Ferrochelatase, here from bacteria, presents a mixed chemical problem: its surface sets oily side chains beside charged groups and stretches of exposed backbone. A binder has to cover the hydrophobic parts while leaving the polar ones with either water or a hydrogen-bonding partner. None of these binders has been made or tested, so every structure and binding effect below is a prediction.

Target sequence: MAQVSAQPQEHVILFPLFPQYSATSTAPLYDAVAKWVVKQRNLPGLTVIRDYYQHPLFIQSLAQSVRDYQAIHGQPEKLLMSFHGIPQPYADKGDPYADRCRITGKLLAKALGLSEDQYAISFQSRFGKQEWIKPYTDVLLEDWAKQGVKSIQVMSPAFSADCLETLEELAIENAETFKALGGESYRYIPALNSREDHLRLLNSLLQANLDALTQTLAH

Starting binder, 89 residues: GRKIKRKVKAKNLEEALSLMTESQRKIVKEEIERFKEIAEKLAELFFGSNIKLSEEEIEAFLLIKASKKIDGKIIAYIINALPLEVILN

The two are predicted to dock like this:
Amino acid sequence: MAQVSAQPQEHVILFPLFPQYSATSTAPLYDAVAKWVVKQRNLPGLTVIRDYYQHPLFIQSLAQSVRDYQAIHGQPEKLLMSFHGIPQPYADKGDPYADRCRITGKLLAKALGLSEDQYAISFQSRFGKQEWIKPYTDVLLEDWAKQGVKSIQVMSPAFSADCLETLEELAIENAETFKALGGESYRYIPALNSREDHLRLLNSLLQANLDALTQTLAH
Amino acid sequence: GRKIKRKVKAKNLEEALSLMTESQRKIVKEEIERFKEIAEKLAELFFGSNIKLSEEEIEAFLLIKASKKIDGKIIAYIINALPLEVILN
């Protein structure tokens, strides 16, 4: 926010790369914006692209990344859609994040033609002793291995780019756990990263907001 | 059971990296490059310009990509969080 205050602007568009709104990810950005806003004498117009969890281009990009991956590596017994978690009390107090993650996952499953026994939606990256939103990715993987599931593919729809939570936790640590419990094939499907269809989604979101603003600012 | 992980919040990226293993540091540096690539390619599509992020633009909780003004009136920022929270076993 400090860099924004150094430039004379009539409008600022803020685009957090968080597909699902959460008080733990998007809301800290809003806190920083609020601190900046109260100090401005000539406040520009502000637009925040809050989320895009159900945008058709987002779902299409996720689905195509799965199809591209499976064209090379084959189809698993289960597809696991793992999202970062939040503490359960945040959801109890109205944070929409978990519901939006489930909507993303269900729309993706529909786009891929998956039946309910072919996928699951789970939450990863919990810490401390407090309750987090369920089901837990690590527990689900252990349960599937014990039930005799041999092959899975795992993806990370909440993450716009790969990071520690996707590459260390999902791709390495959880793979080791699944295989140690009797799993045979565990493959991580990369985040959208800089895929061209992902960039087209993000550009479409920016362009829609710009189009609304240019009509207003032309006067 | 489950291991109990704890979170340590670093004051800047340098401190966060110092708390990590070498393999974790490699992943984080690649993550930062992935977000830079997304932001730079998106800026090229949206503004028609090649913008490279400076080190200062990456240090905060926000990854800010400054873009050219459209007709001098509008700027857009592409934002992500820096990995300043380190999870320890």

The starting binder lays its second helix across the target, pairs its fourth strand with the target's backbone around H11 to L17, and reaches target F127 with residues near its N terminus. Each step makes one or more swaps in the reference, meaning the best design so far, and is compared with it.

Step 1. What happens with Q to S at position 24, I to W at position 79 and I to V at position 87?

Result: Computed binding is about the same, and the reference stays. Binder S24 keeps the hydrogen bond to target E168 but no longer reaches L164. In the fourth strand, W79 only grazes target F18, giving up the isoleucine's contacts with L14 and L29 and its backbone pairing. V87 lets go of target F127. The contacts do not explain why these losses cost so little.

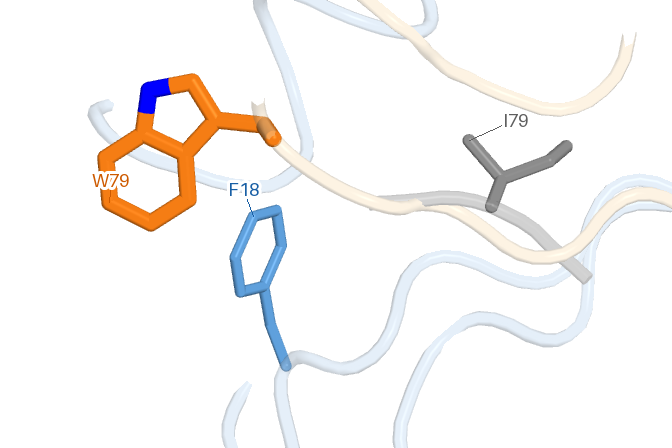
I to W at position 79 near target F18, with the old binder laid onto the new pose; the old side chain is gray, the new one orange and target residues blue. Dashes in these pictures mark polar contacts in a single prediction; the text counts only contacts that most of the models share.

Step 2. How does the binder respond to K to D at position 5, Q to M at position 24 and K to L at position 41?

Result: It is predicted to bind worse, so the swaps are dropped. Binder D5 loses the backbone hydrogen bond to target G128 and most of its contact with F127, while neighboring I4 comes away from the same target loop. M24 still meets target L164 but cannot replace the glutamine's hydrogen bond to E168. L41 keeps target L199. Either the loosened loop or the missing bond could be responsible.

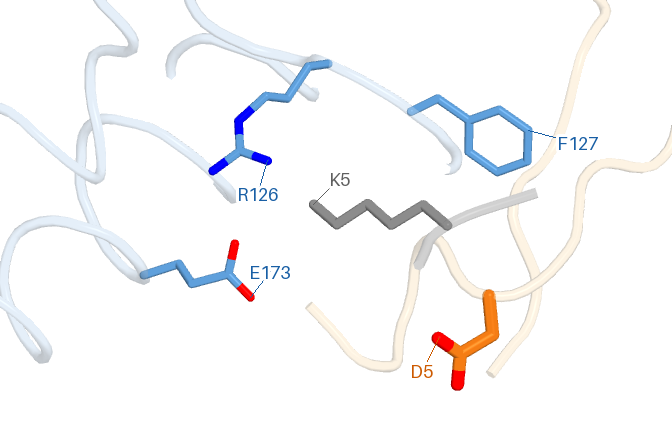
K to D at position 5, with target R126, F127 and E173.

Step 3. What does S to E at position 54 do?

Result: The predicted effect is positive, and this design becomes the reference. The serine, in the binder's second strand, had no lasting contact, whereas the longer glutamate lies against target V4. Elsewhere, binder E59 forms a salt bridge with target K35, and K65 and I74 engage target Q9, although I70 leaves L210. The benefit may come from this wider resettling of the strands more than from the glutamate's own contact.

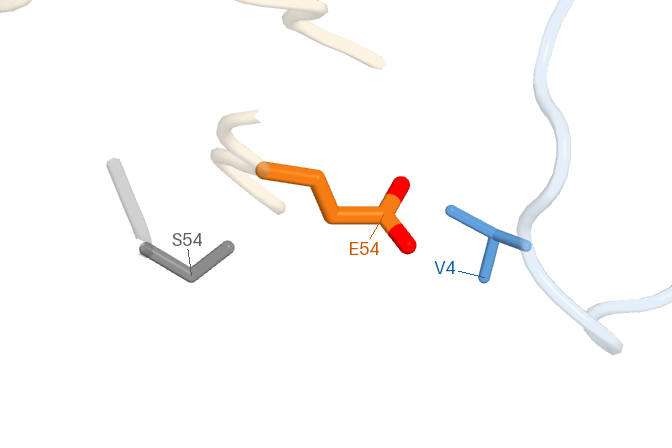
S to E at position 54 near target V4, with the old binder laid onto the new pose.

Step 4. What follows from E to S at position 37, K to R at position 65 and L to I at position 82?

Result: Predicted binding hardly changes, and the reference is kept. Binder S37 still hydrogen-bonds to target S194, as R65 does to Q9, so both preserve a polar link. I82 loses the leucine's hydrophobic contacts with target F18 and F159. New contacts from binder R34 and F35 to target A161 may offset that loss.

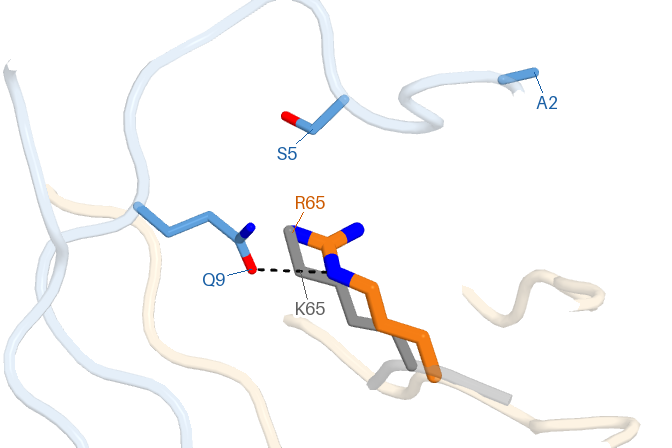
K to R at position 65, with target A2, S5 and Q9.

Step 5. How does I to K at position 79 affect the complex?

Result: This swap is predicted to destabilize it and is discarded. In the reference, binder I79 rests against target F15 and L17. The lysine instead lies by V12 and L14 and pairs with the backbone of I13 and F15, suggesting that the strand has slipped. Binder K65 and I74 also lose target Q9. A charged side chain is probably a poor match for the oily surface that the isoleucine covered.

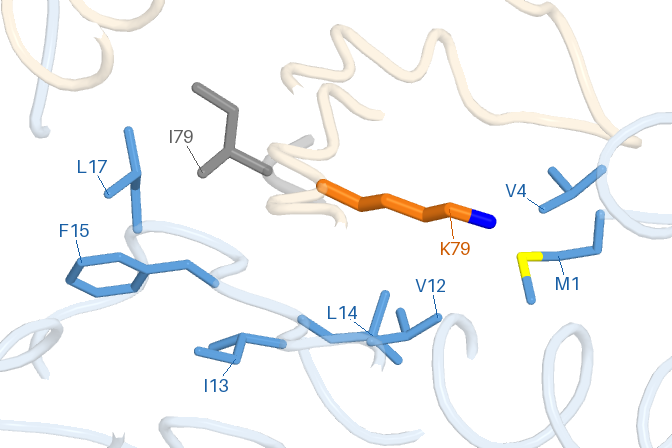
I to K at position 79, with target residues including V12, L14, F15 and L17.

Step 6. What is the effect of L to R at position 42?

Result: Computed binding goes down sharply, and the reference stands. Binder L42, in the second helix, sits against target L202, N203 and L206. The arginine touches L199 and L202 instead, and the whole binder shifts, losing its links to target Q9. The likely cause is a charge placed among leucines, which offer nothing in return for the water it must shed.

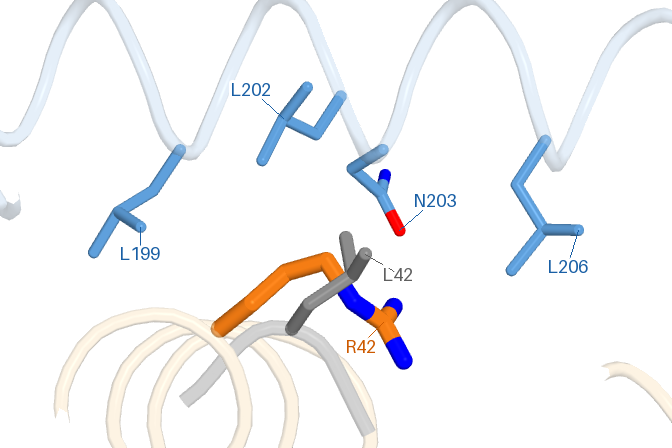
L to R at position 42, with target L199, L202, N203 and L206.

Step 7. What comes of F to Y at position 61 together with I to M at position 78?

Result: The design is predicted to bind more tightly, and both swaps are carried forward. In the third strand, binder F61 touched only target P28, while the tyrosine also covers L29 and A32. M78 keeps the backbone pairing with target I13 and F15 and the contact with V12, though not L14. Binder I58 and E59 gain target W36 and A32, while the salt bridge to K35 and the contacts of binder L82 disappear. Broader coverage of this target helix plausibly helps, but neither swap is tried alone.

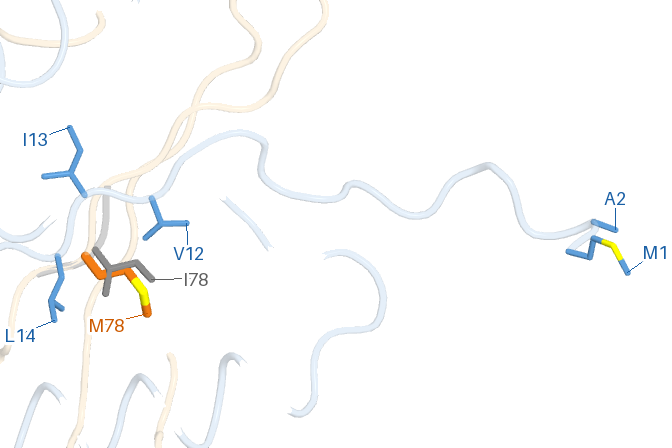
I to M at position 78, with target residues including V12, I13 and L14.

Step 8. What happens with E to L at position 55, E to Q at position 57 and K to R at position 65?

Result: Computed binding goes up, and all three swaps enter the reference. Binder positions 55 and 57 have no lasting target contact before or after, though the swaps remove two negative charges. K65 has no stable partner in the preceding reference, whereas R65 hydrogen-bonds to target Q9 and leans on W36, as suits a flat, polar guanidinium group. It is the visible gain, yet it cannot take sole credit: it has company here, and the set containing it in step 4 was neutral.

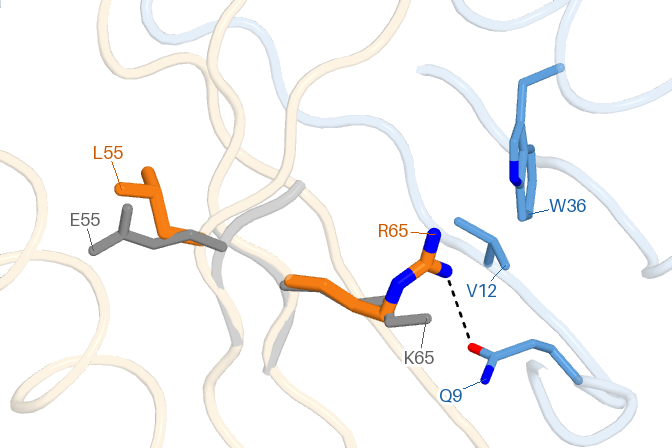
K to R at position 65 and E to L at position 55, with target Q9, V12 and W36.

Step 9. How does the design fare with F to A at position 35, I to E at position 38 and I to F at position 79?

Result: It is predicted to bind far more weakly, and the swaps are set aside. Binder A35 is too short to reach target L17 and A161 as the phenylalanine did. E38 trades target N193 and S194 for a hydrogen bond to S160 and brings its charge beside hydrophobic L17. F79 pairs with the target backbone and touches F15, P16 and L29. The binder shifts, and its second helix loses contacts with target C163, A161 and S194. Removing two hydrophobic groups from that helix is a plausible cause.

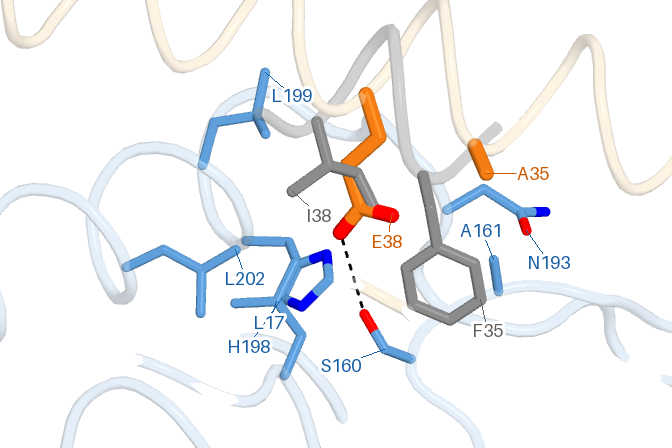
I to E at position 38 and F to A at position 35, with target residues including L17, S160, A161 and N193.

Step 10. What does R to D at position 2 change?

Result: The predicted effect is neutral, so the arginine remains. Binder R2 lies against target R126, like charge beside like. The aspartate removes that repulsion but finds no lasting partner, and binder K5 loses its backbone bond to target G128. These changes may cancel, or this terminal loop may simply contribute little.

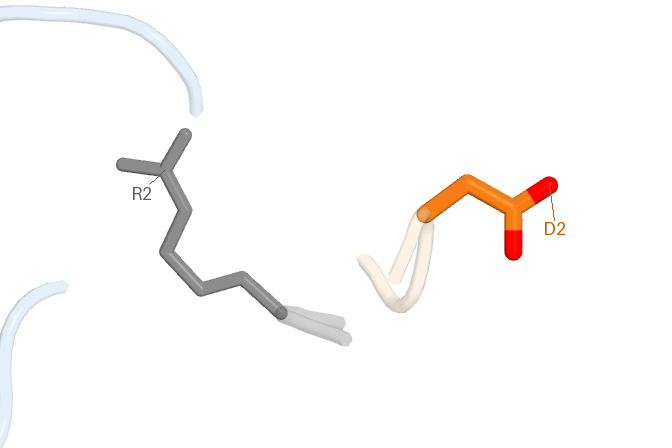
R to D at position 2, with the old binder laid onto the new pose and no target residue near enough to draw.

Step 11. What is the effect of L to N at position 45, L to F at position 63 and I to V at position 74?

Result: The combination is predicted to bind worse and is not retained. Binder N45 hydrogen-bonds to target N203 but gives up the leucine's contact with L199. F63 meets target L29 just as the leucine did. The smaller V74 keeps target Q9 and E10 but loses Q7, and binder N80 drops its bond to the backbone of target L17. The new polar link apparently does not repay these losses.

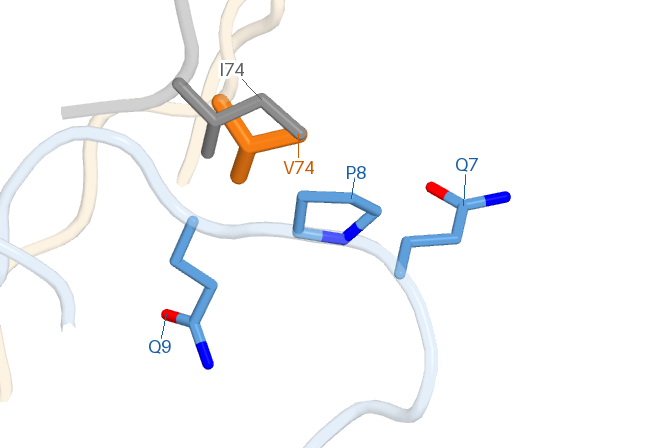
I to V at position 74, with target Q7, P8 and Q9.

Step 12. What follows from K to V at position 5, I to E at position 38 and N to Q at position 80?

Result: The predicted effect is strongly negative, leaving the reference in place. Binder V5 exchanges the backbone bond to target G128 for contact with F127. The longer Q80 touches target P16 and F18 but loses the bond to the L17 backbone. E38 hydrogen-bonds to the backbone of target S194, yet the second helix sheds the same contacts with C163, A161 and S194 as in step 9. This repetition casts suspicion on the glutamate, although it is never tried alone.

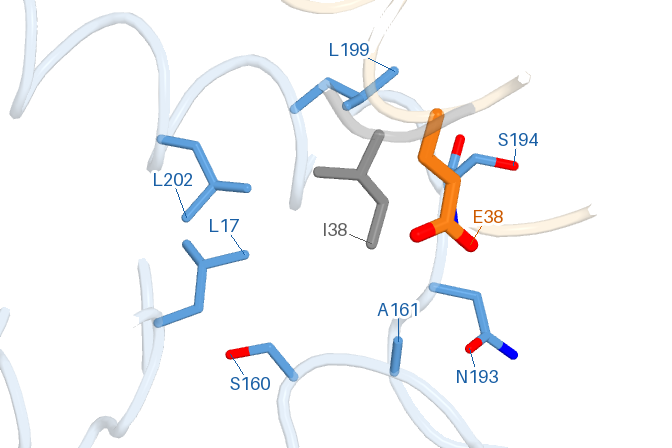
I to E at position 38, with target residues including L17, N193, S194 and L199.

Step 13. How does the complex respond to L to F at position 45, I to L at position 58 and A to S at position 76?

Result: The swaps are predicted to destabilize it, and none is kept. Binder F45 retains target L199 and N203, L58 adds V33 to A32 and W36, and S76 adds a hydrogen bond to Q9 while keeping its backbone pairing. Binder Y61 gains a bond to the backbone of target S25 but leaves A32. With so little lost, the contacts give no clear explanation.

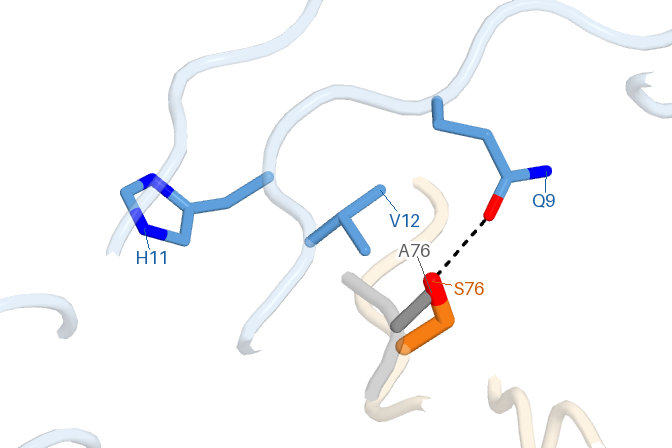
A to S at position 76, with target Q9, H11 and V12.

Step 14. What comes of V to M at position 28, E to W at position 59 and I to H at position 74?

Result: Computed binding falls steeply, and the reference is unchanged. Binder M28, despite its length, loses the valine's contact with target L164. W59 keeps target A32 but leaves K35, whose charge suited the glutamate. H74 adds backbone pairing with target H11 and loses Q7. Each swap gives something up, but the contacts do not show which drives so large a drop.

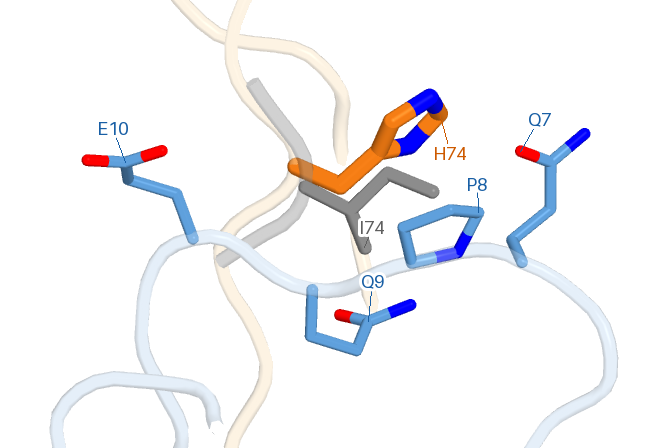
I to H at position 74, with target Q7, P8, Q9 and E10.

Step 15. What happens with F to P at position 35 and A to S at position 76?

Result: The design is predicted to bind more weakly, so both swaps are dropped. Binder P35 loses target L17 and only brushes A161, while I27 and R34 in the same helix lose target C163 and A161. Proline removes the aromatic ring and a backbone hydrogen-bond donor, which may disturb the helix. S76 again bonds to target Q9, but since it appears in both this setback and step 13, it may share the blame.

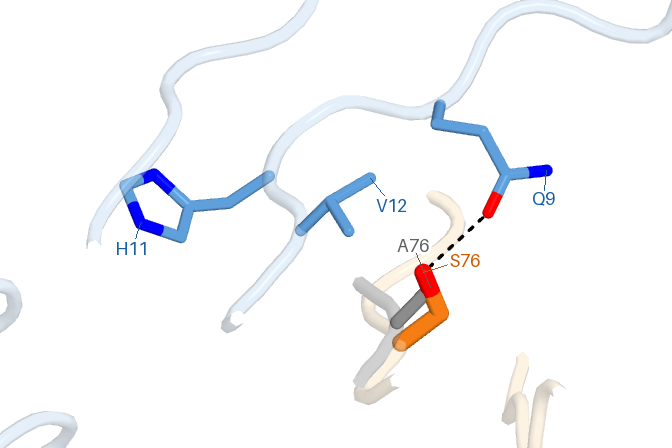
A to S at position 76, shown with target Q9, H11 and V12.

The best design overall is the reference from step 8, which is predicted to bind far better than the start. It carries E54, L55, Q57, Y61, R65 and M78, and its modelled interface is a confident one.

Final binder: GRKIKRKVKAKNLEEALSLMTESQRKIVKEEIERFKEIAEKLAELFFGSNIKLELEQIEAYLLIRASKKIDGKIIAYMINALPLEVILN

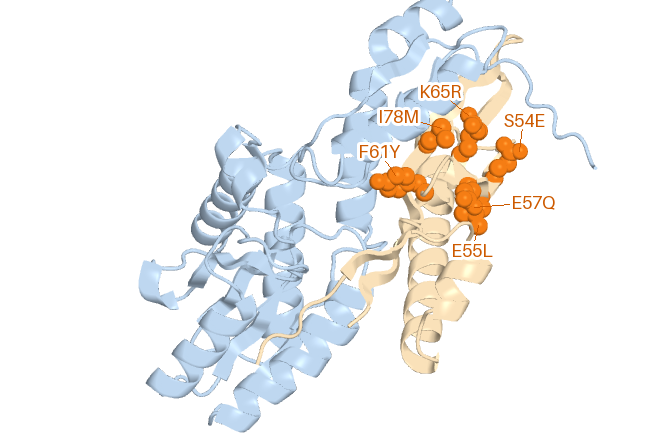
The whole final complex, with the target in pale blue, the binder in pale orange and the side chains that differ from the start as orange spheres.

What does this target want from a binder? The predictions favor a hydrophobic face on the second helix: binder V28 against target L164, F35 against L17 and A161, I38 by N193 and S194, and L42, L45 and F46 along the target helix from L199 to L210. Polar binder residues border that face, with Q24 bonding to target E168, R34 to the D162 backbone and E37 to S194.

They also favor a fourth strand that pairs with the target backbone through binder I74, A76 and M78, with hydrophobic I79 over target F15 and L17 and the short amide of N80 reaching the L17 backbone. The predicted gains come with glutamate at binder position 54 and with sets of swaps that put an aromatic Y61 across target P28, L29 and A32 and an R65 between Q9 and W36.

The clearest things to avoid are positive charges at binder positions 42 and 79, each predicted to be harmful on its own. Glutamate at 38, loss of the ring at 35 and serine at 76 are also suspect, though seen only in combinations. In these models, an added hydrogen bond is no guarantee of better binding, especially when hydrophobic contact is given up along the way.